The target is a stress-response A/B barrel domain-containing protein from the Fusarium solani species complex, or possibly one domain of it: MANRVHRITMFKMPSEADRAVLLEQYNKLSANQQKDGKPYILSMVVGAADEDARSQGYHFVSKTEFASMEDMKYYDEECKAHSDLKTTVKTLGVQGVLTIYFKPQAIGGIDNA

The starting binder is an antibody Fv: VH: QVQLQQPGAELVMPGASVKLSCKASGYSFTVHYMHWVKQRPGEGLEWIGEILPYDGKTNDNQKFKGKATLTVDKSSSTAYMQLSSLTSEDSAVYYCARDLQGDDVADGMDYWGQGTSVTVSS VL: DIQMTQSPSSLSASLGGKVTITCKASQDVFIYLAWYQHKPGKGPRLLIHYTSILHPGIPSRFSGSGSGRDYSFSISNLEPVDIATYYCLQSRRGSTFGAGTKLELK

Here is the predicted structure of the unmutated complex.
Amino acid sequence: MANRVHRITMFKMPSEADRAVLLEQYNKLSANQQKDGKPYILSMVVGAADEDARSQGYHFVSKTEFASMEDMKYYDEECKAHSDLKTTVKTLGVQGVLTIYFKPQAIGGIDNA
Amino acid sequence: QVQLQQPGAELVMPGASVKLSCKASGYSFTVHYMHWVKQRPGEGLEWIGEILPYDGKTNDNQKFKGKATLTVDKSSSTAYMQLSSLTSEDSAVYYCARDLQGDDVADGMDYWGQGTSVTVSS
Amino acid sequence: DIQMTQSPSSLSASLGGKVTITCKASQDVFIYLAWYQHKPGKGPRLLIHYTSILHPGIPSRFSGSGSGRDYSFSISNLEPVDIATYYCLQSRRGSTFGAGTKLELK
């Protein structure tokens, strides 16, 4: 828990039909992701952005958590389920993508207090 | 250390076939598309097609239909391109290149072989 | 099939100067636009992907922008090592290179 790598990927994707396809691909990713025959993605939260001018044209977000930088590298470079998602995403109208990752430096909230 | 190793040169007769190889190392061969690119002397780069080694699925440039056939051997991490019915128009440098992977969106080719120079001569 | 029209076909520029190369696609290519540098005797080198994102190790004097069908690539503070041919690549549907732009120094 304490040493997790957190990752956020946001998409500019104005087509609602494309966003529905992307959501289904993340559902498939969640079901099929494996490393050495076992699930390794510790948390995955994915959704379309609600309308807000501050979103600056981003329409969709995926937040994932990994046990280590090695697992995130596996996700990017070795994971078949992630490769399948990337193949489908290439057919969609992506107009921008932003990916950031970090380790928690502060943890809070009612459930963590 | 991603590497794509190609033979330096092939000399072939008109009307024959040649099978060009691209041996990959330093990454997971099966989950990255492998691209093939042609460049004739004094001309630009031309995309031939791509193959996913996992299942052998290809996306091919229609211009090369019937000319180029892409295959892989997963056990040796080697991609192949067969060129058939060779003419002088097929004399070129042929590159293999790995598809870029990193974000949830793939775009481009990040590692390239040094190219194989094919000469078709009578 | 998506066609890429790259302009100009050649450029002459001075050291320390700036050049701009454009590519126009026959259809929307969204983010799926990359720029390559190619020198004789070497494999091409990826400079920019996702339209505007520098590949690791590429100097910030290279830049890219665009959307839809219209894309631009610029090199500022030109150096002798920048003498090369430059290509755009769309990868939305298959892949298509532009015809290339040969850069020479005055």
């Amino acid at each position: 828990m304490a040493n997790r790598v957190h990752r956020i990927t946001m998409f500019k994707m104005p087509s609602e039909a494309d966003r529905a396809v992307l959501l289904e691909q993340y559902n498939k990713l969640s079901a099929n992701q494996q490393k050495d025959g076992k699930p390794y993605i510790l948390s995955m939260v994915v959704g379309a952005a609600d309308e807000d001018a501050r979103s600056q044209g981003y329409h969709f977000v995926s937040k994932t958590e990994f046990a280590s930088m090695e697992d995130m590298k596996y996700y990017d470079e070795e994971c078949k389920a992630h490769s399948d998602l990337k193949t489908t995403v290439k057919t969609l109208g992506v107009q921008g993508v932003l990916t950031i990752y970090f380790k928690p430096q502060a943890i809070g909230g009612i459930d963590n207090a | 250390q991603v590497q794509l190793q190609q033979p330096g040169a092939e000399l072939v007769m008109p009307g024959a076939s040649v099978k060009l190889s691209c041996k990959a190392s330093g990454y997971s061969f099966t989950v990255h598309y492998m691209h093939w690119v042609k460049q004739r002397p004094g001309e630009g780069l031309e995309w031939i097609g791509e193959i996913l080694p996992y299942d052998g699925k290809t996306n091919d440039n229609q211009k090369f239909k019937g000319k180029a056939t892409l295959t892989v051997d997963k056990s040796s991490s080697t991609a192949y391109m067969q060129l058939s019915s060779l003419t002088s128009e097929d004399s070129a440098v042929y590159y293999c290149a790995r598809d870029l992977q990193g974000d949830d969106v793939a775009d481009g080719m990040d590692y390239w072989g040094q190219g194989t120079s094919v000469t078709v001569s009578s | 099939d998506i066609q890429m029209t790259q302009s100009p076909s050649s450029l002459s520029a001075s050291l320390g100067g700036k050049v701009t190369i454009t590519c126009k696609a026959s259809q929307d290519v969204f983010i799926y636009l990359a720029w390559y540098q190619h020198k004789p005797g070497k494999g091409p080198r990826l400079l920019i992907h996702y339209t505007s994102i520098l590949h690791p190790g590429i100097p910030s004097r290279f830049s890219g922008s665009g959307s839809g069908r219209d894309y631009s690539f610029s090199i500022s503070n030109l150096e002798p090592v920048d003498i090369a041919t430059y290509y755009c690549l769309q990868s939305r549907r298959g892949s298509t290179f532009g015809a290339g732009t040969k850069l020479e120094l005055k």

The site includes a largely helical stretch from Asp76 to Lys90, a loop carrying Leu92 and Val94, and strand residues Arg7, Thr9, Phe11, Gln95, Gly96, Val97 and Thr99. Numbering is sequential along each chain, and residues without a VH or VL label belong to the target.

All structures and outcomes here are computed, not measured. Each mutant is compared with its parent, the best design so far. The first parent is the starting Fv, which the model cannot place reliably on the target.

## Mutant 1

Relative to the parent, VL I31V/S91D makes the Fv a poorer predicted binder. It shortens a CDR-L1 side chain and adds an acid to CDR-L3. Neither design has a dependable pose, so contacts offer no explanation.

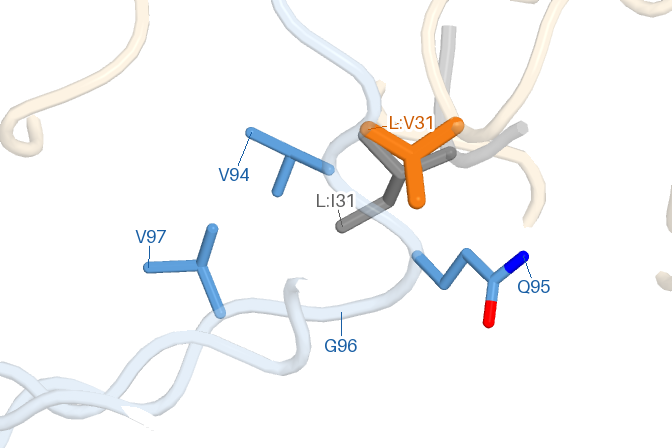
VL I31V near target Val94, Gln95, Gly96 and Val97, with the old side chain gray, the new one orange and the target's residues blue. Throughout, dashed lines are the polar contacts of just the one model drawn; some don't hold up in repeat predictions, and the text doesn't count them.

## Mutant 2

Modelling VH Y54L/D104S suggests poorer binding. CDR-H2 loses an aromatic ring and CDR-H3 a charge, but the placement remains too uncertain to say which matters.

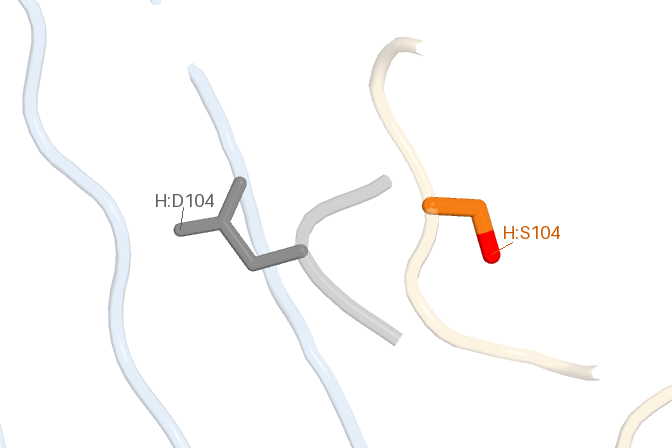
VH D104S, with the old binder laid onto the new pose and no target residue near enough to draw.

## Mutant 3

VH D103Y/VL Y50K appears to impair predicted binding. An aromatic replaces an acid in CDR-H3, and a base replaces an aromatic in CDR-L2. Again there is no reliable interface to interpret, and the starting Fv remains the parent.

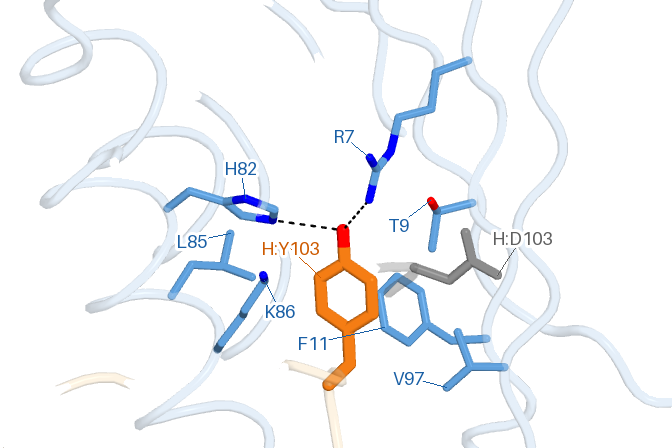
VH D103Y near Arg7, Thr9, Phe11 and His82, with the old binder laid onto the new pose.

## Mutant 4

VH Y33W/V105L probably improves binding in the model and becomes the parent. A credible pose now emerges. In CDR-H1, VH Trp33 lies against Thr87 and hydrogen-bonds to it, while VH Leu105 in CDR-H3 meets Val89, Val94 and Val97. Leucine reaches farther than valine and plausibly suits this nonpolar patch, although the two changes share the credit.

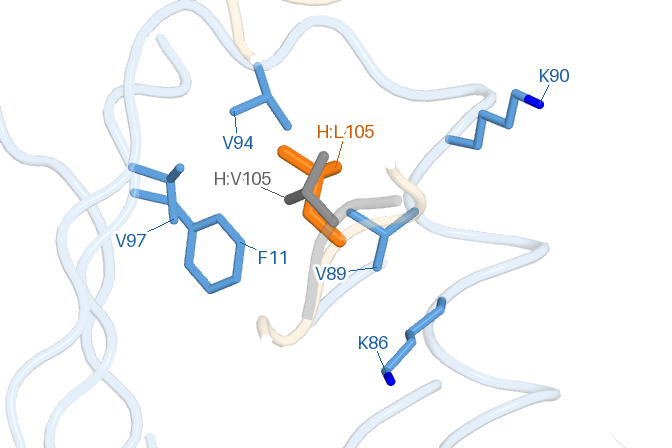
VH V105L among Phe11, Val89, Val94 and Val97.

## Mutant 5

VH A106W/VL Y32E makes the Fv a far poorer predicted binder, with no trustworthy pose. In the parent, VL Tyr32 hydrogen-bonds to the backbone of Val89 and Leu92 and rests against Lys90, Leu92 and Val94. Glutamate lacks both its ring and its donor hydroxyl. Tryptophan also adds rigid bulk where VH Ala106 only grazes Lys86 and Lys90, so either change could be responsible.

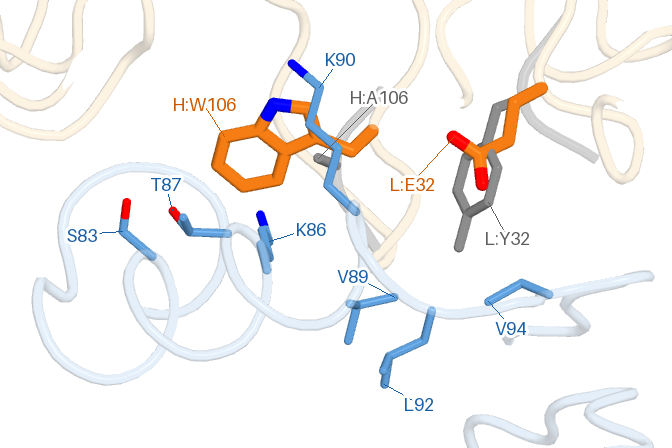
VL Y32E and VH A106W beside Lys86, Val89, Lys90, Leu92 and Val94.

## Mutant 6

Prediction for VH S28R/VL Y50F suggests poorer binding, and the pose becomes uncertain. In the parent, VH Ser28 contacts Glu78 and VL Tyr50 contacts Val97. Arginine near an acid and phenylalanine near a valine both look reasonable, so these contacts do not explain the loss.

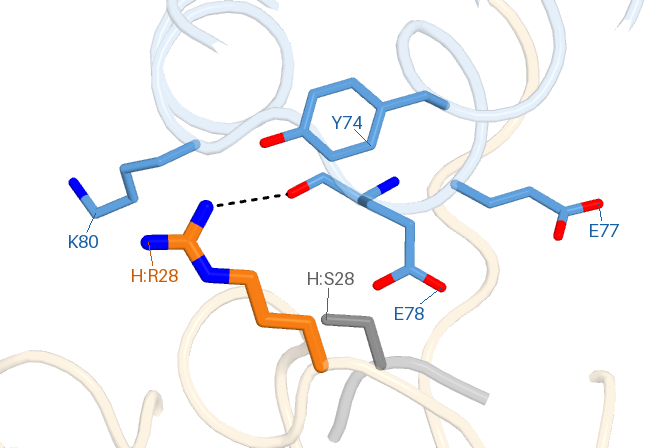
VH S28R near Tyr74, Glu77, Glu78 and Lys80.

## Mutant 7

VH H32Y/VL Y32Q appears to impair predicted binding severely, leaving no reliable pose. The parent's VH His32 touches Glu77 and hydrogen-bonds to its backbone, a geometry the longer tyrosine may not reproduce. Glutamine can donate hydrogen bonds, but cannot supply the flat surface of VL Tyr32.

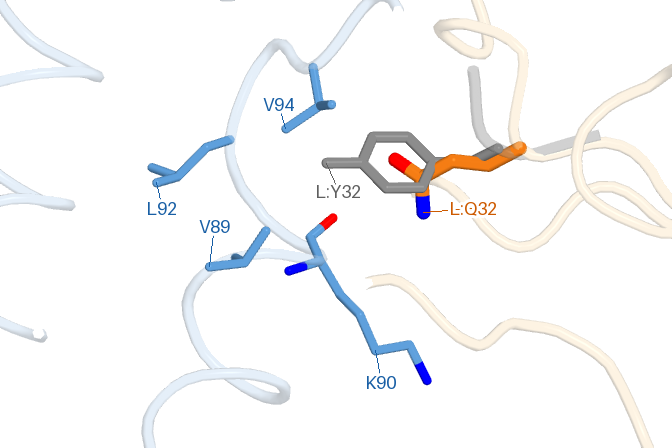
VL Y32Q beside Val89, Lys90, Leu92 and Val94.

## Mutant 8

VH S28A/A106R is predicted to improve binding and is carried forward. VH Ala28 keeps the Glu78 contact. Where alanine hardly reaches the helix, VH Arg106 lies along Lys86, Thr87 and Lys90 and hydrogen-bonds to Thr87. Its long, flexible side chain may gain enough contact to offset the nearby positive charge of Lys90. Among backbone hydrogen bonds, one forms from VL Ser91 to Lys90 and one from VH Gly102 to Arg7 disappears.

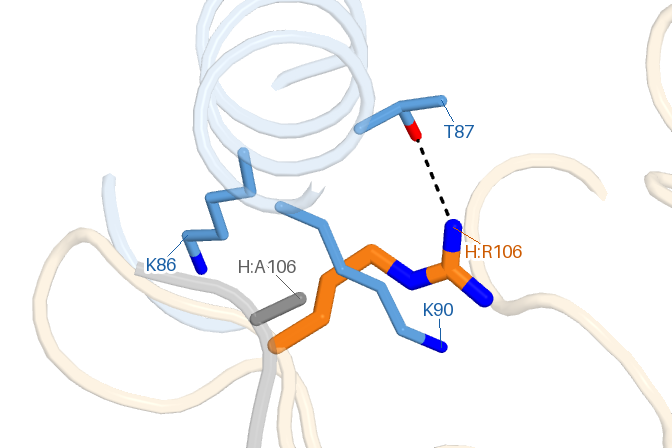
VH A106R against Lys86, Thr87 and Lys90.

## Mutant 9

Relative to the parent, VH Q101H/VL S91D gives a poorer predicted binder. VH Gln101 hydrogen-bonds to Ser83 and leans on Lys86, whereas histidine offers only a hydrogen bond to Lys86. VL Asp91 keeps the backbone bond to Lys90 and adds packing and a salt bridge there. An exposed ion pair must compete with water, and may not repay what is lost.

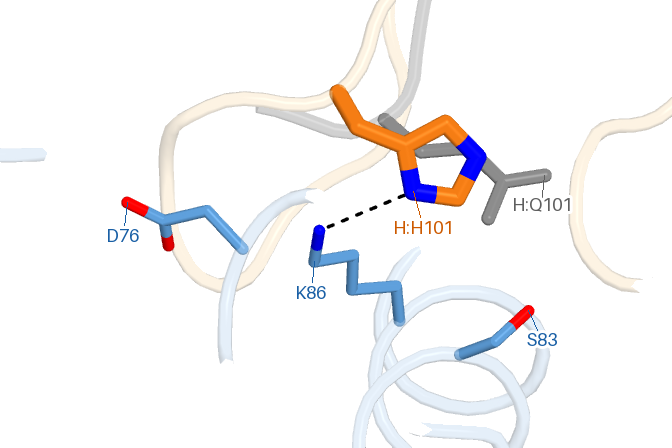
VH Q101H near Asp76, Ser83 and Lys86.

## Mutant 10

Modelling VH A28G/L105A suggests much poorer binding. The parent's VH Leu105 nestles among Phe11, Val89, Val94 and Val97, while alanine only brushes Lys86 and Val89. VH Gly28 loosens the contact with Glu78, and VL Tyr50 leaves Val97. Vacating the hydrophobic patch is the likelier cost.

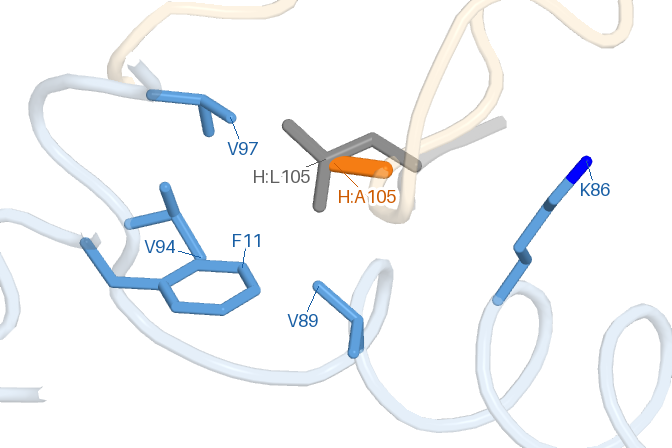
VH L105A facing Phe11, Val89, Val94 and Val97.

## Mutant 11

VH V31L/G102T appears to improve predicted binding and becomes the parent. VH Leu31 extends valine's packing from Glu78 and Lys80 to Cys79 and Ser83, and VH Ala28 gains Glu77. Hydrogen bonds from the VH Val31 backbone to Ser83 and from VH His32 to the Glu77 backbone are lost. Broader coverage of the helix may outweigh them. VH Thr102 has no lasting contact, unlike glycine with its faint touch on Asp76 and Lys86, but could help by restraining CDR-H3.

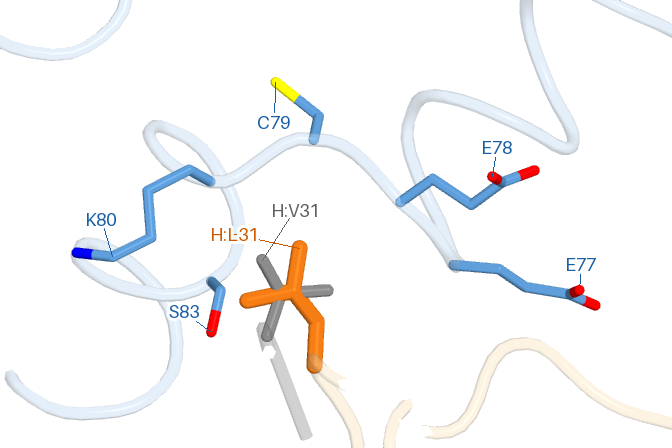
VH V31L against Glu78, Cys79, Lys80 and Ser83.

## Mutant 12

VH Y54S/VL F30Y probably impairs binding in the model. Serine scarcely reaches Lys80, against which VH Tyr54 rests; rings often pair well with lysine's hydrocarbon stem. VL Tyr30 merely keeps phenylalanine's contact with Gly93. VH Leu31 gains a backbone bond to Ser83, but VH Ala28 leaves Glu77.

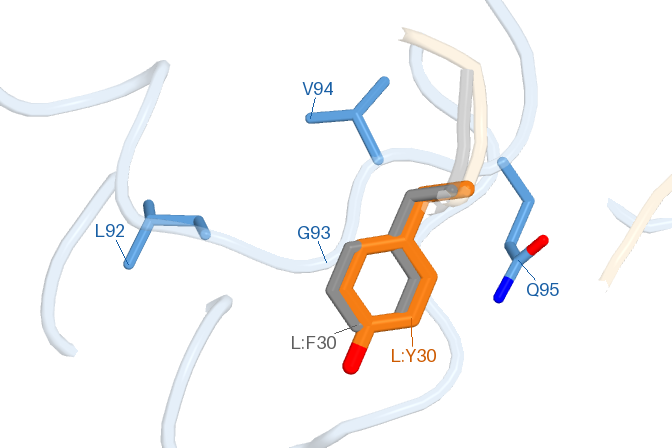
VL F30Y beside Leu92, Gly93, Val94 and Gln95.

## Mutant 13

VH L105N/VL Y32H makes the Fv a far poorer predicted binder that cannot be placed with confidence. Asparagine is close to leucine in size, but its polar amide is ill suited to Phe11 and the three valines. Histidine is shorter than VL Tyr32 and may miss its backbone partners at Val89, Lys90 and Leu92.

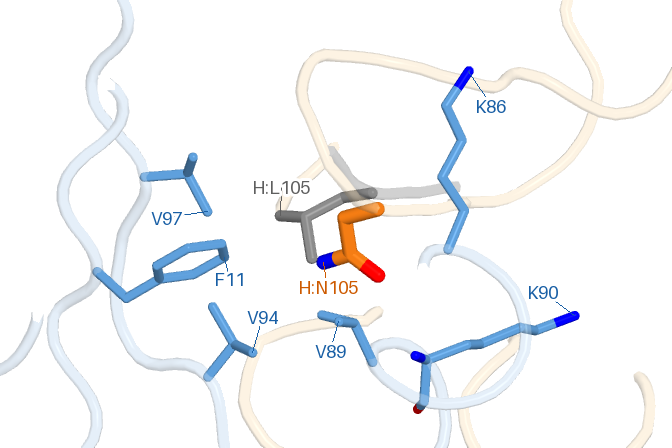
VH L105N among Phe11, Val89, Val94 and Val97.

## Mutant 14

Prediction for VH R106M/VL F30Y suggests poorer binding. Methionine keeps arginine's contacts with Lys86 and Thr87 and removes the repulsion from Lys90, but also stops touching that lysine. VL Tyr30 adds Gln95, and new hydrogen bonds form to Ser83 and Lys86, while VH Ala28 and VH Leu31 lose some helix packing. VL F30Y is also present in mutant 12, so methionine may not be the cause.

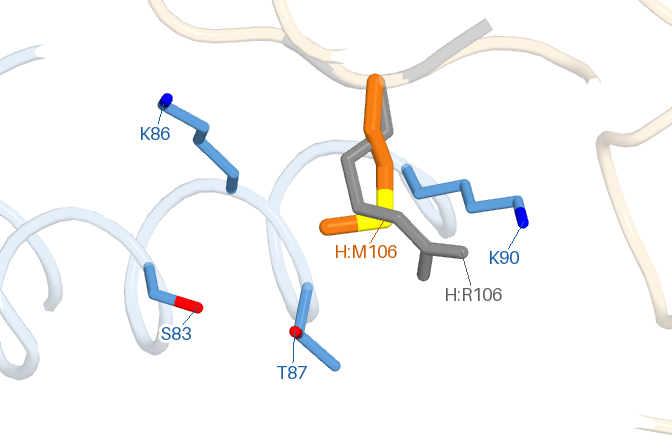
VH R106M near Ser83, Lys86, Thr87 and Lys90.

## Mutant 15

VH D104Y/R106D appears to impair predicted binding greatly. VH Tyr104 touches more of the target than aspartate does, including Phe11, Leu85 and Val97, but trades a salt bridge with Arg7 for a hydrogen bond. VH Asp106 pairs with Lys90 yet gives up arginine's packing along the helix. The pose shifts, and CDR-H1 loses contacts with Glu77, Glu78 and Ser83. Attractive local contacts seem to come at the expense of the overall fit.

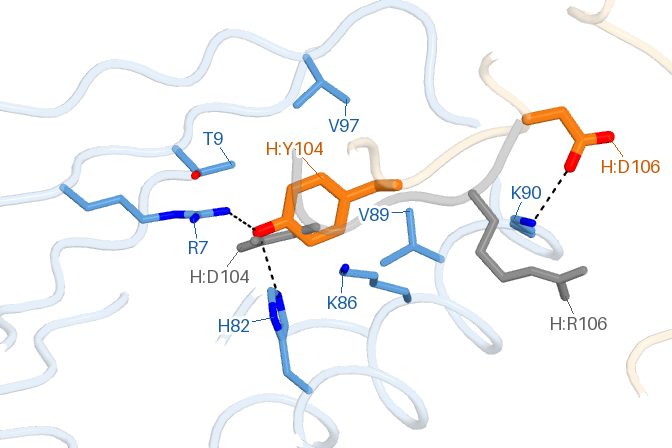
VH D104Y and VH R106D near Arg7, Thr9, His82, Lys86 and Lys90.

## Mutant 16

VH L105V/VL R92S is expected to impair binding. Valine only skims Phe11, Val89 and Val97, and CDR-H3 gains hydrogen bonds to Lys86 and Thr9 while packing is lost at Glu77, Ser83 and Val97. In CDR-L3, both the old arginine and the new serine are marginal to the interface. As with alanine, a shorter side chain at VH position 105 seems the likelier problem.

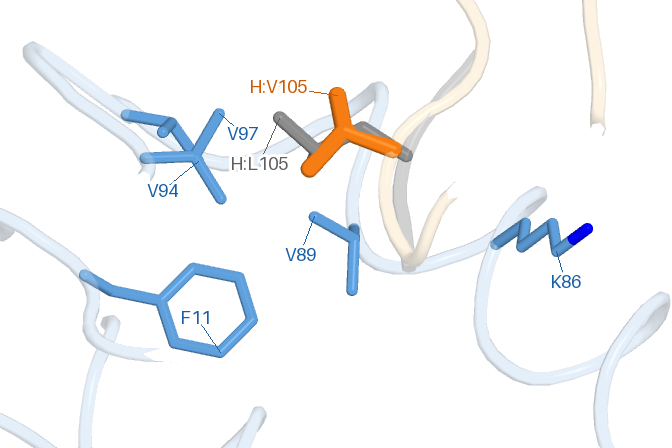
VH L105V facing Phe11, Val89, Val94 and Val97.

## Mutant 17

Relative to the parent, VH D107G/VL R92S makes the Fv a better predicted binder and is kept. Neither new residue holds a steady contact, and of the old pair only VL Arg92 grazes the target, at Lys90 and Thr91. The effect is presumably indirect, perhaps through glycine freeing CDR-H3. The pose shifts: VH Glu50 forms a salt bridge with Lys90, VH Trp33 packs against it, and VH His32 regains the Glu77 backbone. VH Ala28 leaves Glu77 and Glu78, and VH Leu31 leaves Cys79.

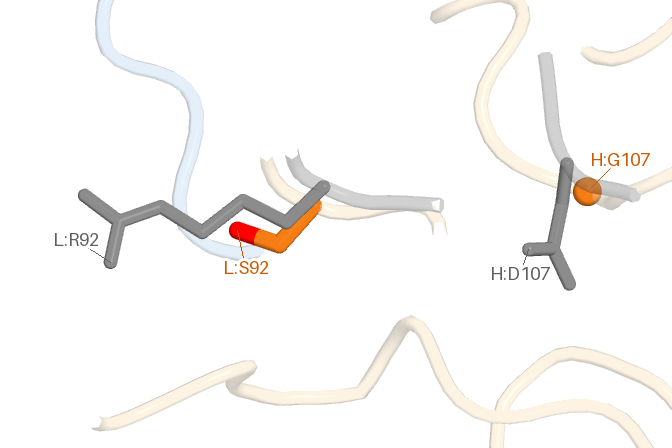
VL R92S and VH D107G, with the old binder laid onto the new pose and no target residue near enough to draw.

## The resulting design

Mutant 17 is the best overall, with a confidently modelled interface and far better predicted binding than the start. It carries VH S28A/V31L/Y33W/G102T/V105L/A106R/D107G and VL R92S.

Its sequence is: VH: QVQLQQPGAELVMPGASVKLSCKASGYAFTLHWMHWVKQRPGEGLEWIGEILPYDGKTNDNQKFKGKATLTVDKSSSTAYMQLSSLTSEDSAVYYCARDLQTDDLRGGMDYWGQGTSVTVSS VL: DIQMTQSPSSLSASLGGKVTITCKASQDVFIYLAWYQHKPGKGPRLLIHYTSILHPGIPSRFSGSGSGRDYSFSISNLEPVDIATYYCLQSSRGSTFGAGTKLELK

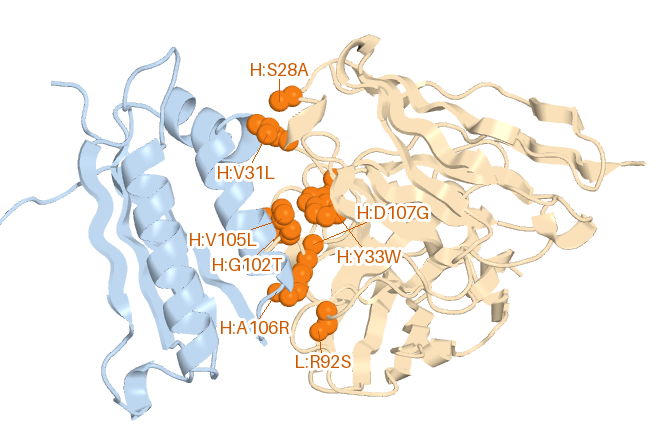
The final complex, with the target pale blue, the binder pale orange and side chains that differ from the start as orange spheres.

## What the target wants

The predictions favor broad packing along the helix, secured by a few polar contacts. VH Leu31 covers Glu78, Lys80 and Ser83, VH Tyr54 rests on Lys80, VH His32 bonds to the Glu77 backbone, and VH Gln101 bonds to Lys86. Lys90 is a focal point, met by an aromatic, VH Trp33, and an acid, VH Glu50.

In CDR-H3, they favor leucine at VH 105 and a long hydrogen-bond donor, arginine, at VH 106, although the partners depend on the pose. VH Leu105 ends up on Lys86 and Lys90, away from its earlier valine patch, and VH Arg106 reaches Val94 and the backbone of Lys90 and Leu92. Arg7 pairs with an acid, first VH Asp104 and finally VH Asp103, which also bonds to Thr99. The stretch from Val94 to Val97 takes aromatic and aliphatic side chains: VL Phe30, VL Ile31, VL Tyr32 and VL Tyr50.

The predictions argue against shorter or polar residues at VH 105, replacing VL Tyr32, removing the acids at VH 103 and VH 104, and giving up packing for a salt bridge with Lys90. Since every mutant combines two changes, these preferences remain inferences, best supported where several substitutions agree.